User: How does this minibinder sit on its target, the protease synthase and sporulation negative regulatory protein PAI 1 from Bacillota?

Target: MMQEGMEIIPVKEEEIPVLAKLAAEIWREHYTPLLGPAQVAYMVDKFQSEAAIRRQLEQEHYRYYFFRCEGENAGFTGIQPTDGGQKLYLSKLYVARRFRGRGAARQGLEFLMDLCRREGYRAIWLTVNKHNSGSVAAYERLGMTRVRSQVAGIGGGFVMDDYVYEIEVPAENPAAGPA

Starting design: MINEEILAELYELLKSYPGPARITLESPNGTYTIPIKVKLTVEVARKIFAFLRKKGVEEVLIIIEEP

Co-folded model of the target and the binder:
Amino acid sequence: MMQEGMEIIPVKEEEIPVLAKLAAEIWREHYTPLLGPAQVAYMVDKFQSEAAIRRQLEQEHYRYYFFRCEGENAGFTGIQPTDGGQKLYLSKLYVARRFRGRGAARQGLEFLMDLCRREGYRAIWLTVNKHNSGSVAAYERLGMTRVRSQVAGIGGGFVMDDYVYEIEVPAENPAAGPA
Amino acid sequence: MINEEILAELYELLKSYPGPARITLESPNGTYTIPIKVKLTVEVARKIFAFLRKKGVEEVLIIIEEP
């Protein structure tokens, strides 16, 4: 076990304001040097606000989990089924600076691999800005493979210049079904 | 939304940026490969998005295939 006491807990509806605040804090800290303050403000409002998170949960089939360490929300993940329900899009995987380097991202990915086995998803995929070299290196160390490059127009004249990473989820035991 | 006229105009725009990449546009209404190889920088991508926005096409993904 890389870190004892960490729990991965579904986010409750009443916790959405706490989630949005945590997301905005992590985004402003991590992405402002990379994307600039105007793009970060735009993207936080569009993708990480309370309203955005509610729409993602209610209309876009997102699920959200906190990474909780000793009563503190150390980070979170947000996921969405894609490719006709065959793959899981890892939309958000964020760890607050104070909790980085303790294996939270690895433990989060392991949790999602197990979820994929239980629910029948055959792969997890994500996008990462090609200049976010720390995260690119981390995903490769976690066993993910770069499968393509892409540029997304996200509105407001802003773009995301991304790599796409994927990891296949091998079936652990077909007979272990929904016990 | 993306039709043959839009693709022809985009082809003319991209002729100014020769390079190694083949690009494919994904939109909610279809996937379109442009029959020209380009040097796709963020600056060129912004020009593509600006052109498409003027044509009413706002949510487009540019997939980059390099040799």
């Amino acid at each position: 076990m890389m870190q004892e006491g960490m729990e991965i807990i579904p986010v409750k509806e009443e916790e959405i304001p706490v989630l949005a605040k945590l997301a905005a804090e992590i985004w402003r800290e991590h992405y402002t040097p990379l994307l600039g303050p105007a793009q970060v403000a735009y993207m936080v409002d569009k993708f990480q606000s309370e309203a955005a998170i509610r729409r993602q949960l209610e209309q876009e089939h997102y699920r959200y989990y906190f990474f909780r360490c000793e009563g503190e929300n150390a980070g979170f993940t947000g996921i969405q089924p894609t490719d006709g329900g065959q793959k899981l899009y890892l939309s958000k995987l964020y760890v607050a600076r104070r909790f980085r380097g303790r294996g939270a991202a690895r433990q989060g990915l392991e949790f999602l691999m197990d979820l994929c086995r239980r629910e029948g998803y055959r792969a997890i995929w994500l996008t990462v800005n090609k200049h976010n070299s720390g995260s690119v290196a981390a995903y490769e160390r976690l066993g993910m493979t770069r499968v393509r490059s892409q540029v997304a127009g996200i509105g407001g004249g802003f773009v995301m210049d991304d790599y796409v990473y994927e990891i296949e989820v091998p079936a652990e035991n077909p007979a272990a079904g929904p016990a | 939304m993306i039709n043959e006229e839009i693709l022809a105009e985009l082809y003319e725009l991209l002729k100014s940026y020769p390079g190694p990449a083949r690009i494919t546009l994904e939109s909610p209404n279809g996937t379109y490969t442009i029959p020209i190889k380009v040097k796709l920088t963020v600056e060129v991508a912004r020009k593509i998005f600006a052109f498409l926005r003027k044509k009413g096409v706002e949510e487009v993904l540019i997939i980059i295939e390099e040799p």

Expert: Its third strand pairs with a target strand, with V60, I62 and I64 making backbone hydrogen bonds to the target's G153, V151 and S149. Alongside, V42, A45, R46 and F49 of its second helix cover the target's V151, V159, D161 and their neighbours. Residues numbered above 100 are always the target's. All structures and binding changes here are computed, not measured in a lab.

User: Would I36Q disrupt binding?

Expert: No, it is predicted to enhance binding, and becomes the running best. Neither side chain at this loop position touches the target steadily, so any effect is probably indirect. The binder's E59 gains contact with I154, while its R46 loses a hydrogen bond to the G157 backbone.

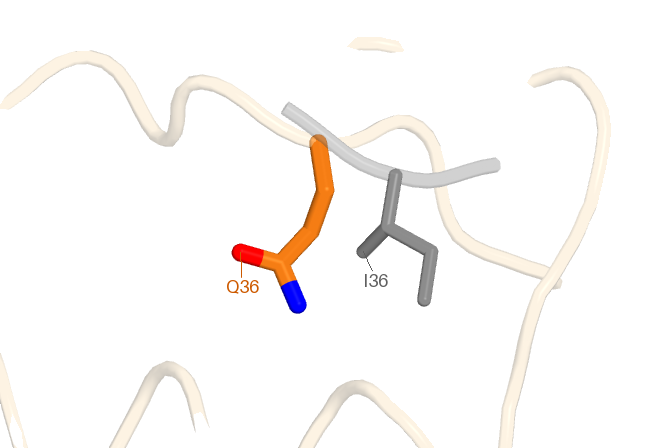
I36Q, with no target residue near enough to draw; close-ups show old side chains gray, new ones orange and target residues blue. Each close-up shows one of several predicted models, with close polar atoms joined by dashes; the text goes by what most predictions agree on, which may be fewer bonds.

User: Is L61Y harmful or helpful?

Expert: Harmful, the prediction suggests. The strand's leucine rests on Q150 and A152, whereas tyrosine keeps only A152, and the binder's I63 picks up Q150. A large ring may fit this surface less well.

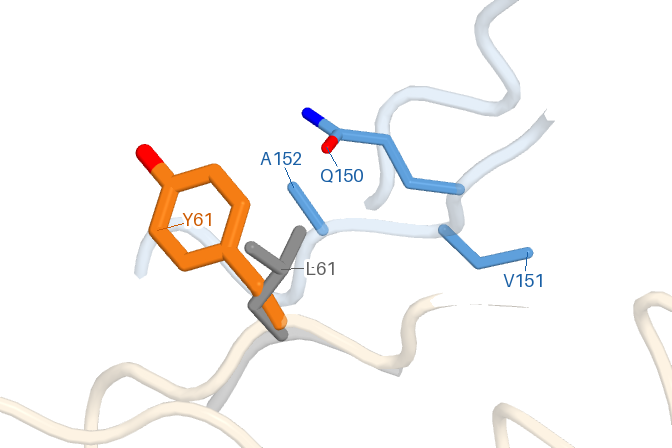
L61Y beside target Q150, V151 and A152.

User: Does R53Q/I63M cost us anything?

Expert: Yes, a great deal of predicted binding. Glutamine gives up the helix arginine's faint contact with G157, while methionine, like isoleucine, only grazes R148, S149 and Q150. The binder's R46 regains its hydrogen bond, but E59 leaves I154. These small changes hardly explain the drop, and neither substitution can be singled out.

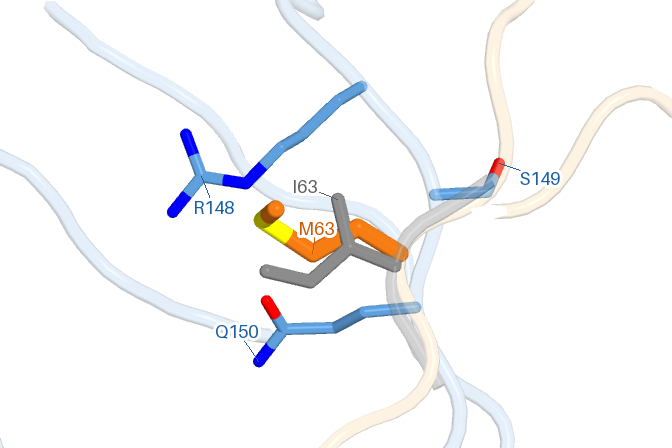
I63M near target R148, S149 and Q150.

User: If we make V42N/F49M, do we lose affinity?

Expert: Yes, predicted affinity falls. Asparagine trades valine's contact with D161 for a hydrogen bond to K130. Methionine keeps phenylalanine's partners, but the binder's A45 and R46 come away from V151 and V159. The helix seems less well seated, through either substitution or both.

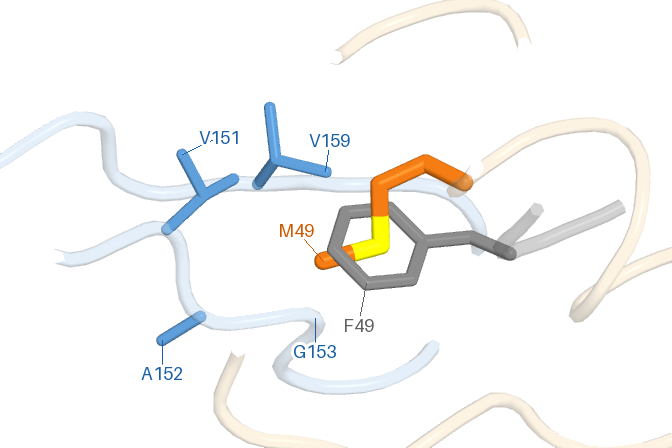
F49M against target V151, A152, G153 and V159.

User: So if I introduce I64K, does binding go down?

Expert: Yes, it is expected to drop. Lysine preserves the backbone bond and contact with S149 but loses Q150, and the binder's E59 leaves I154. Branched, nonpolar isoleucine probably suits this strand better than a flexible, charged chain.

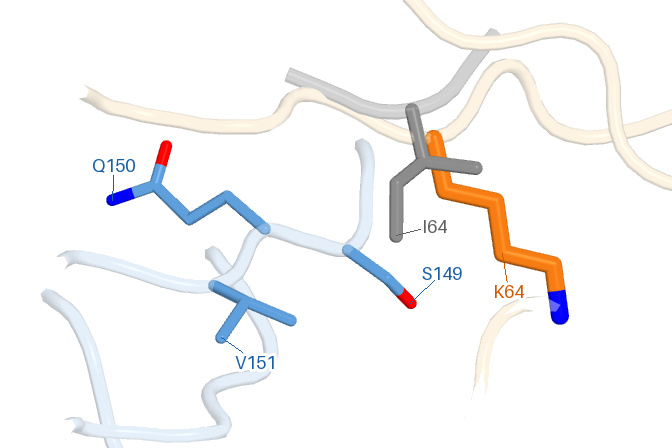
I64K beside target S149, Q150 and V151.

User: Would R46E disrupt binding?

Expert: Yes, modelled binding weakens. The binder's arginine lies against V159, which glutamate only brushes, and its A45 loses V151. The shorter chain likely covers less, and its negative charge may be unwelcome near D161.

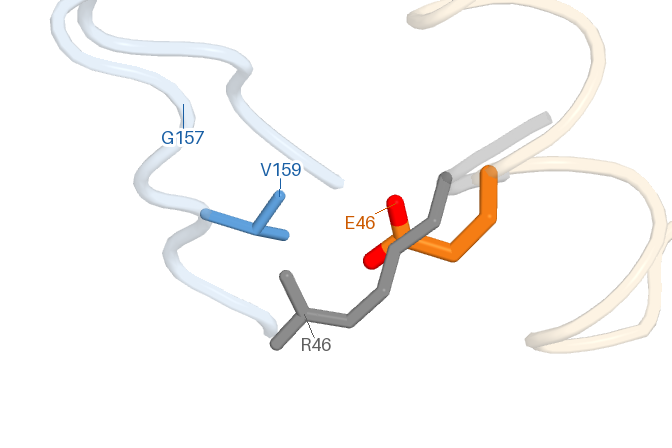
R46E near target G157 and V159.

User: Is R53Y harmful or helpful?

Expert: Apparently harmful to predicted binding. Arginine just reaches G157, and tyrosine finds no steady partner. That is little to lose, so the contacts leave this result largely unexplained.

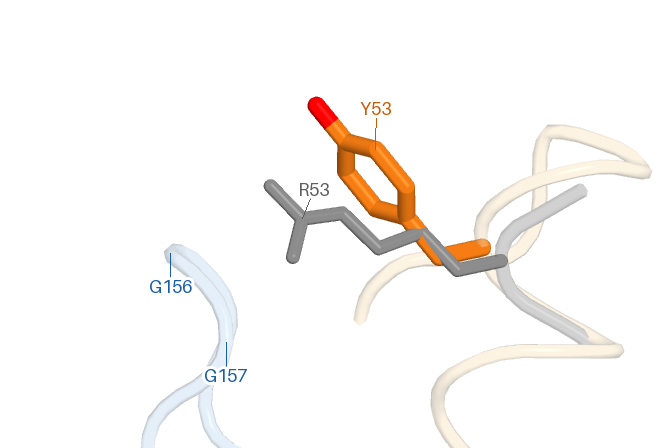
R53Y near target G156 and G157.

User: Does F49R/R53E cost us any binding?

Expert: Yes, by the prediction. Arginine swaps the ring's broad packing for a hydrogen bond to the G153 backbone, and glutamate touches nothing steadily. The binder shifts, bringing L40 onto the target strand, but its helix loses V151 and V159, and its E59 loses a salt bridge to the target's K46. Charge on a nonpolar patch is a plausible cause, though the substitutions aren't separated.

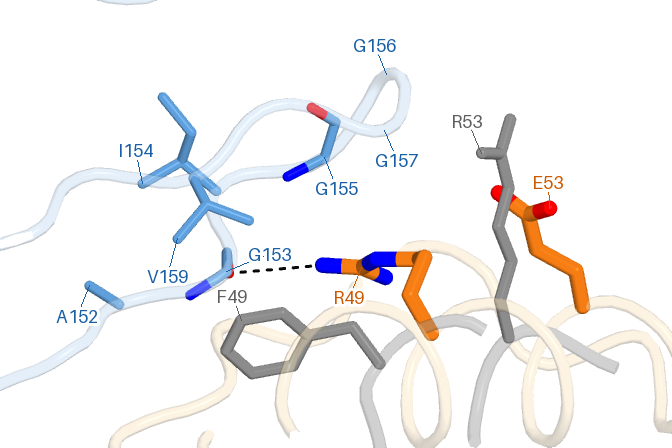
F49R/R53E beside the target stretch from A152 to G157, and V159.

User: If we make V42L, do we lose affinity?

Expert: No, we gain predicted affinity, and I36Q/V42L becomes the running best. Leucine meets D161 just as valine does. Its extra reach may fill the space more snugly, although no new partner appears.

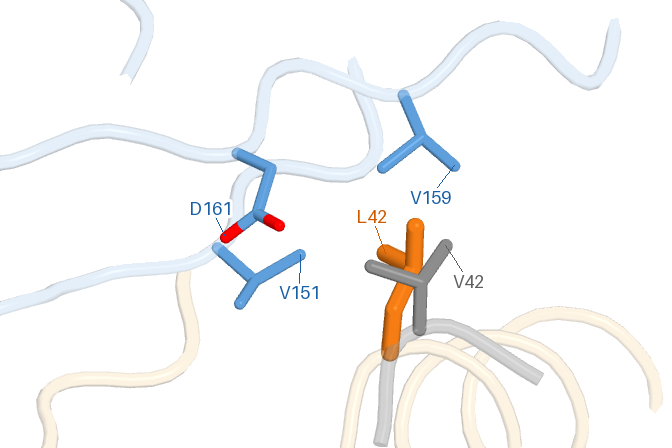
V42L among target V151, V159 and D161.

User: So if I introduce F49W, does binding go down?

Expert: Yes, computed binding drops sharply. Tryptophan keeps G153 and V159 but exchanges V151 and A152 for G157. The binder's L42 moves from D161 to K130, and its I64 loses Q150. A new salt bridge from its R46 to D161 doesn't compensate, suggesting that the larger ring crowds the interface.

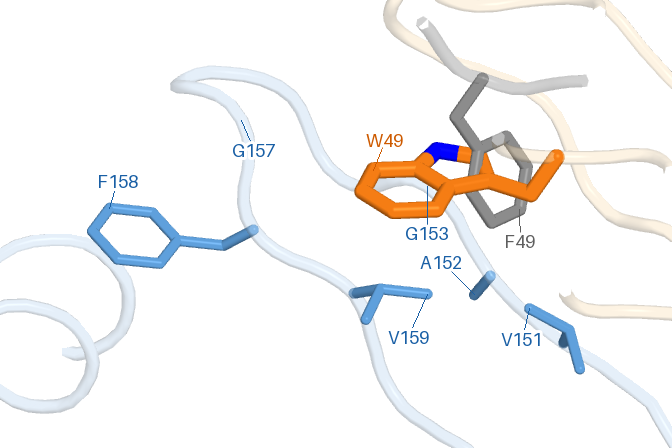
F49W among target V151, A152, G153, G157, F158 and V159.

User: Would F49M/E59D disrupt binding?

Expert: Yes, predicted binding suffers. Methionine keeps G153 but otherwise moves to G157 and F158. Aspartate, shorter than glutamate, loses both I154 and the salt bridge to the target's K46. The binder shifts, breaking the backbone bonds from its E58 to G155 and V60 to G153. Either substitution could be responsible.

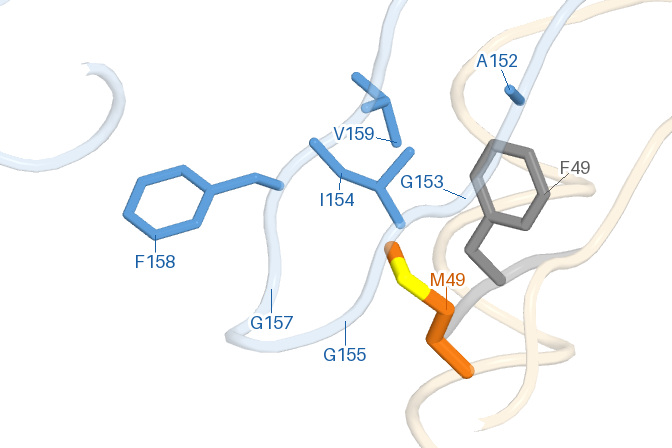
F49M near target G153, G157, F158 and V159.

User: Is I63Y harmful or helpful?

Expert: Harmful, as modelled. Tyrosine settles against R148 and Q150, which isoleucine only skims, and the binder's R53 settles on G157. But neighbouring I64 loses its packing and its backbone bond to S149, so the ring seems to gain contact at the expense of strand pairing.

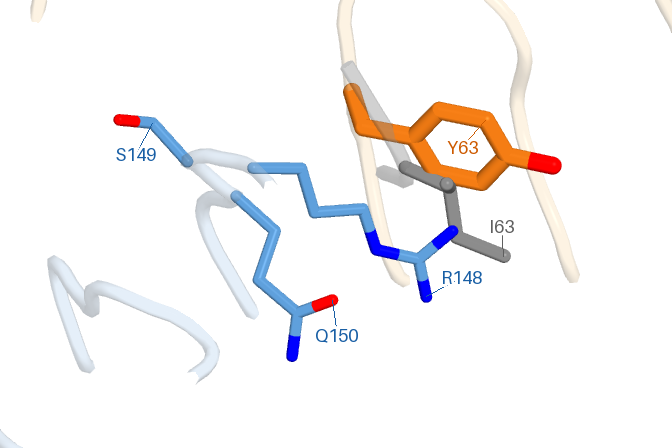
I63Y beside target R148, S149 and Q150.

User: Does L61M cost us anything?

Expert: Yes, predicted binding is lower. Methionine touches Q150 and A152 just as leucine does, so the contacts offer no explanation. Its greater flexibility might be a disadvantage.

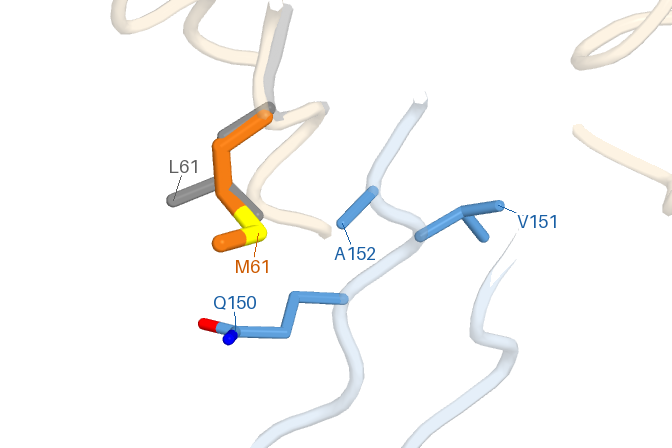
L61M against target Q150, V151 and A152.

User: If we make F49L/L61I, do we lose affinity?

Expert: No, affinity is expected to rise, and both substitutions join the running best. Leucine keeps G153 and V159 while releasing V151 and A152, isoleucine keeps only Q150, and the binder's R53 now rests on G157. A smaller side chain may let the helix settle, and isoleucine favors strands, but the credit belongs to the pair.

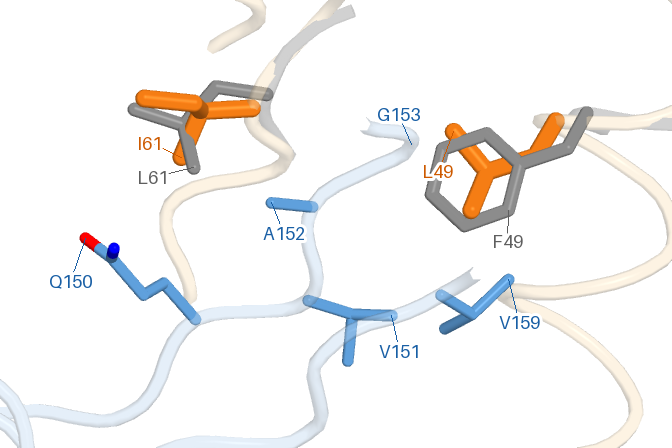
F49L/L61I beside target Q150, V151, A152, G153 and V159.

User: So if I introduce V60Q, does binding go down?

Expert: Yes, steeply in the prediction. Valine's backbone bonds to G153, whereas glutamine touches I154 and hydrogen-bonds to its backbone. The binder's I61 takes over G153, its E58 loses its bonds to G155 and G156, and its R53 leaves G157. The strand appears to slip out of register, perhaps because valine helps anchor it.

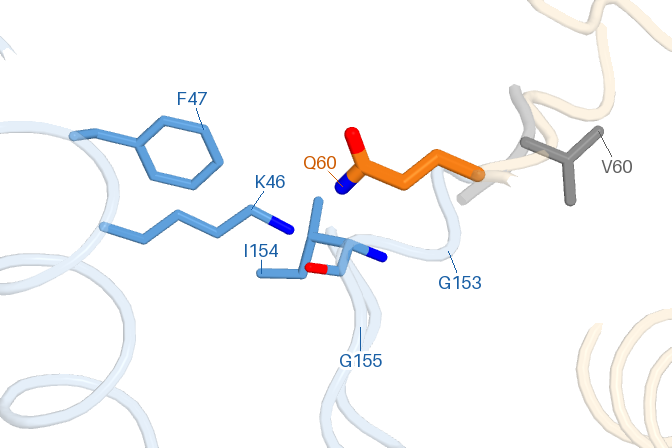
V60Q near target K46, F47, G153, I154 and G155.

User: Which design comes out best overall?

Expert: I36Q/V42L/F49L/L61I, predicted to bind far better than the start, with a confidently modelled interface.

Final design: MINEEILAELYELLKSYPGPARITLESPNGTYTIPQKVKLTLEVARKILAFLRKKGVEEVIIIIEEP

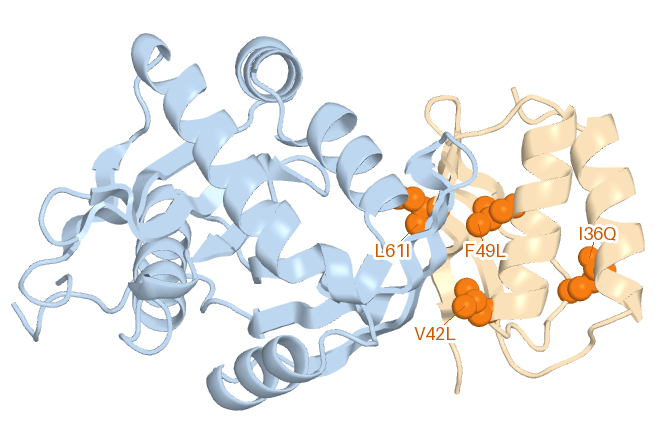
The final complex, with the target pale blue, the binder pale orange and side chains that differ from the start as orange spheres.

User: What does this target want from a binder?

Expert: The predictions favor a strand paired in register with the target's S149, V151 and G153, using branched, nonpolar V60, I62 and I64. Just before it, the binder's E58 bonds to the backbone of G155 and G156, and E59 reaches the target's K46. On the helix, they favor leucine at 42 against V151 and D161, A45 on V151, and long arginines at 46 and 53 over V159 and G157. Leucine at 49 works alongside isoleucine at 61, and glutamine is preferred to isoleucine at 36, away from the interface.

They argue against tryptophan at 49, tyrosine at 53, 61 or 63, methionine at 61, glutamate at 46, and polar side chains at 60 or 64. New contacts seem to count for little when they unseat the helix or disturb the strand pairing.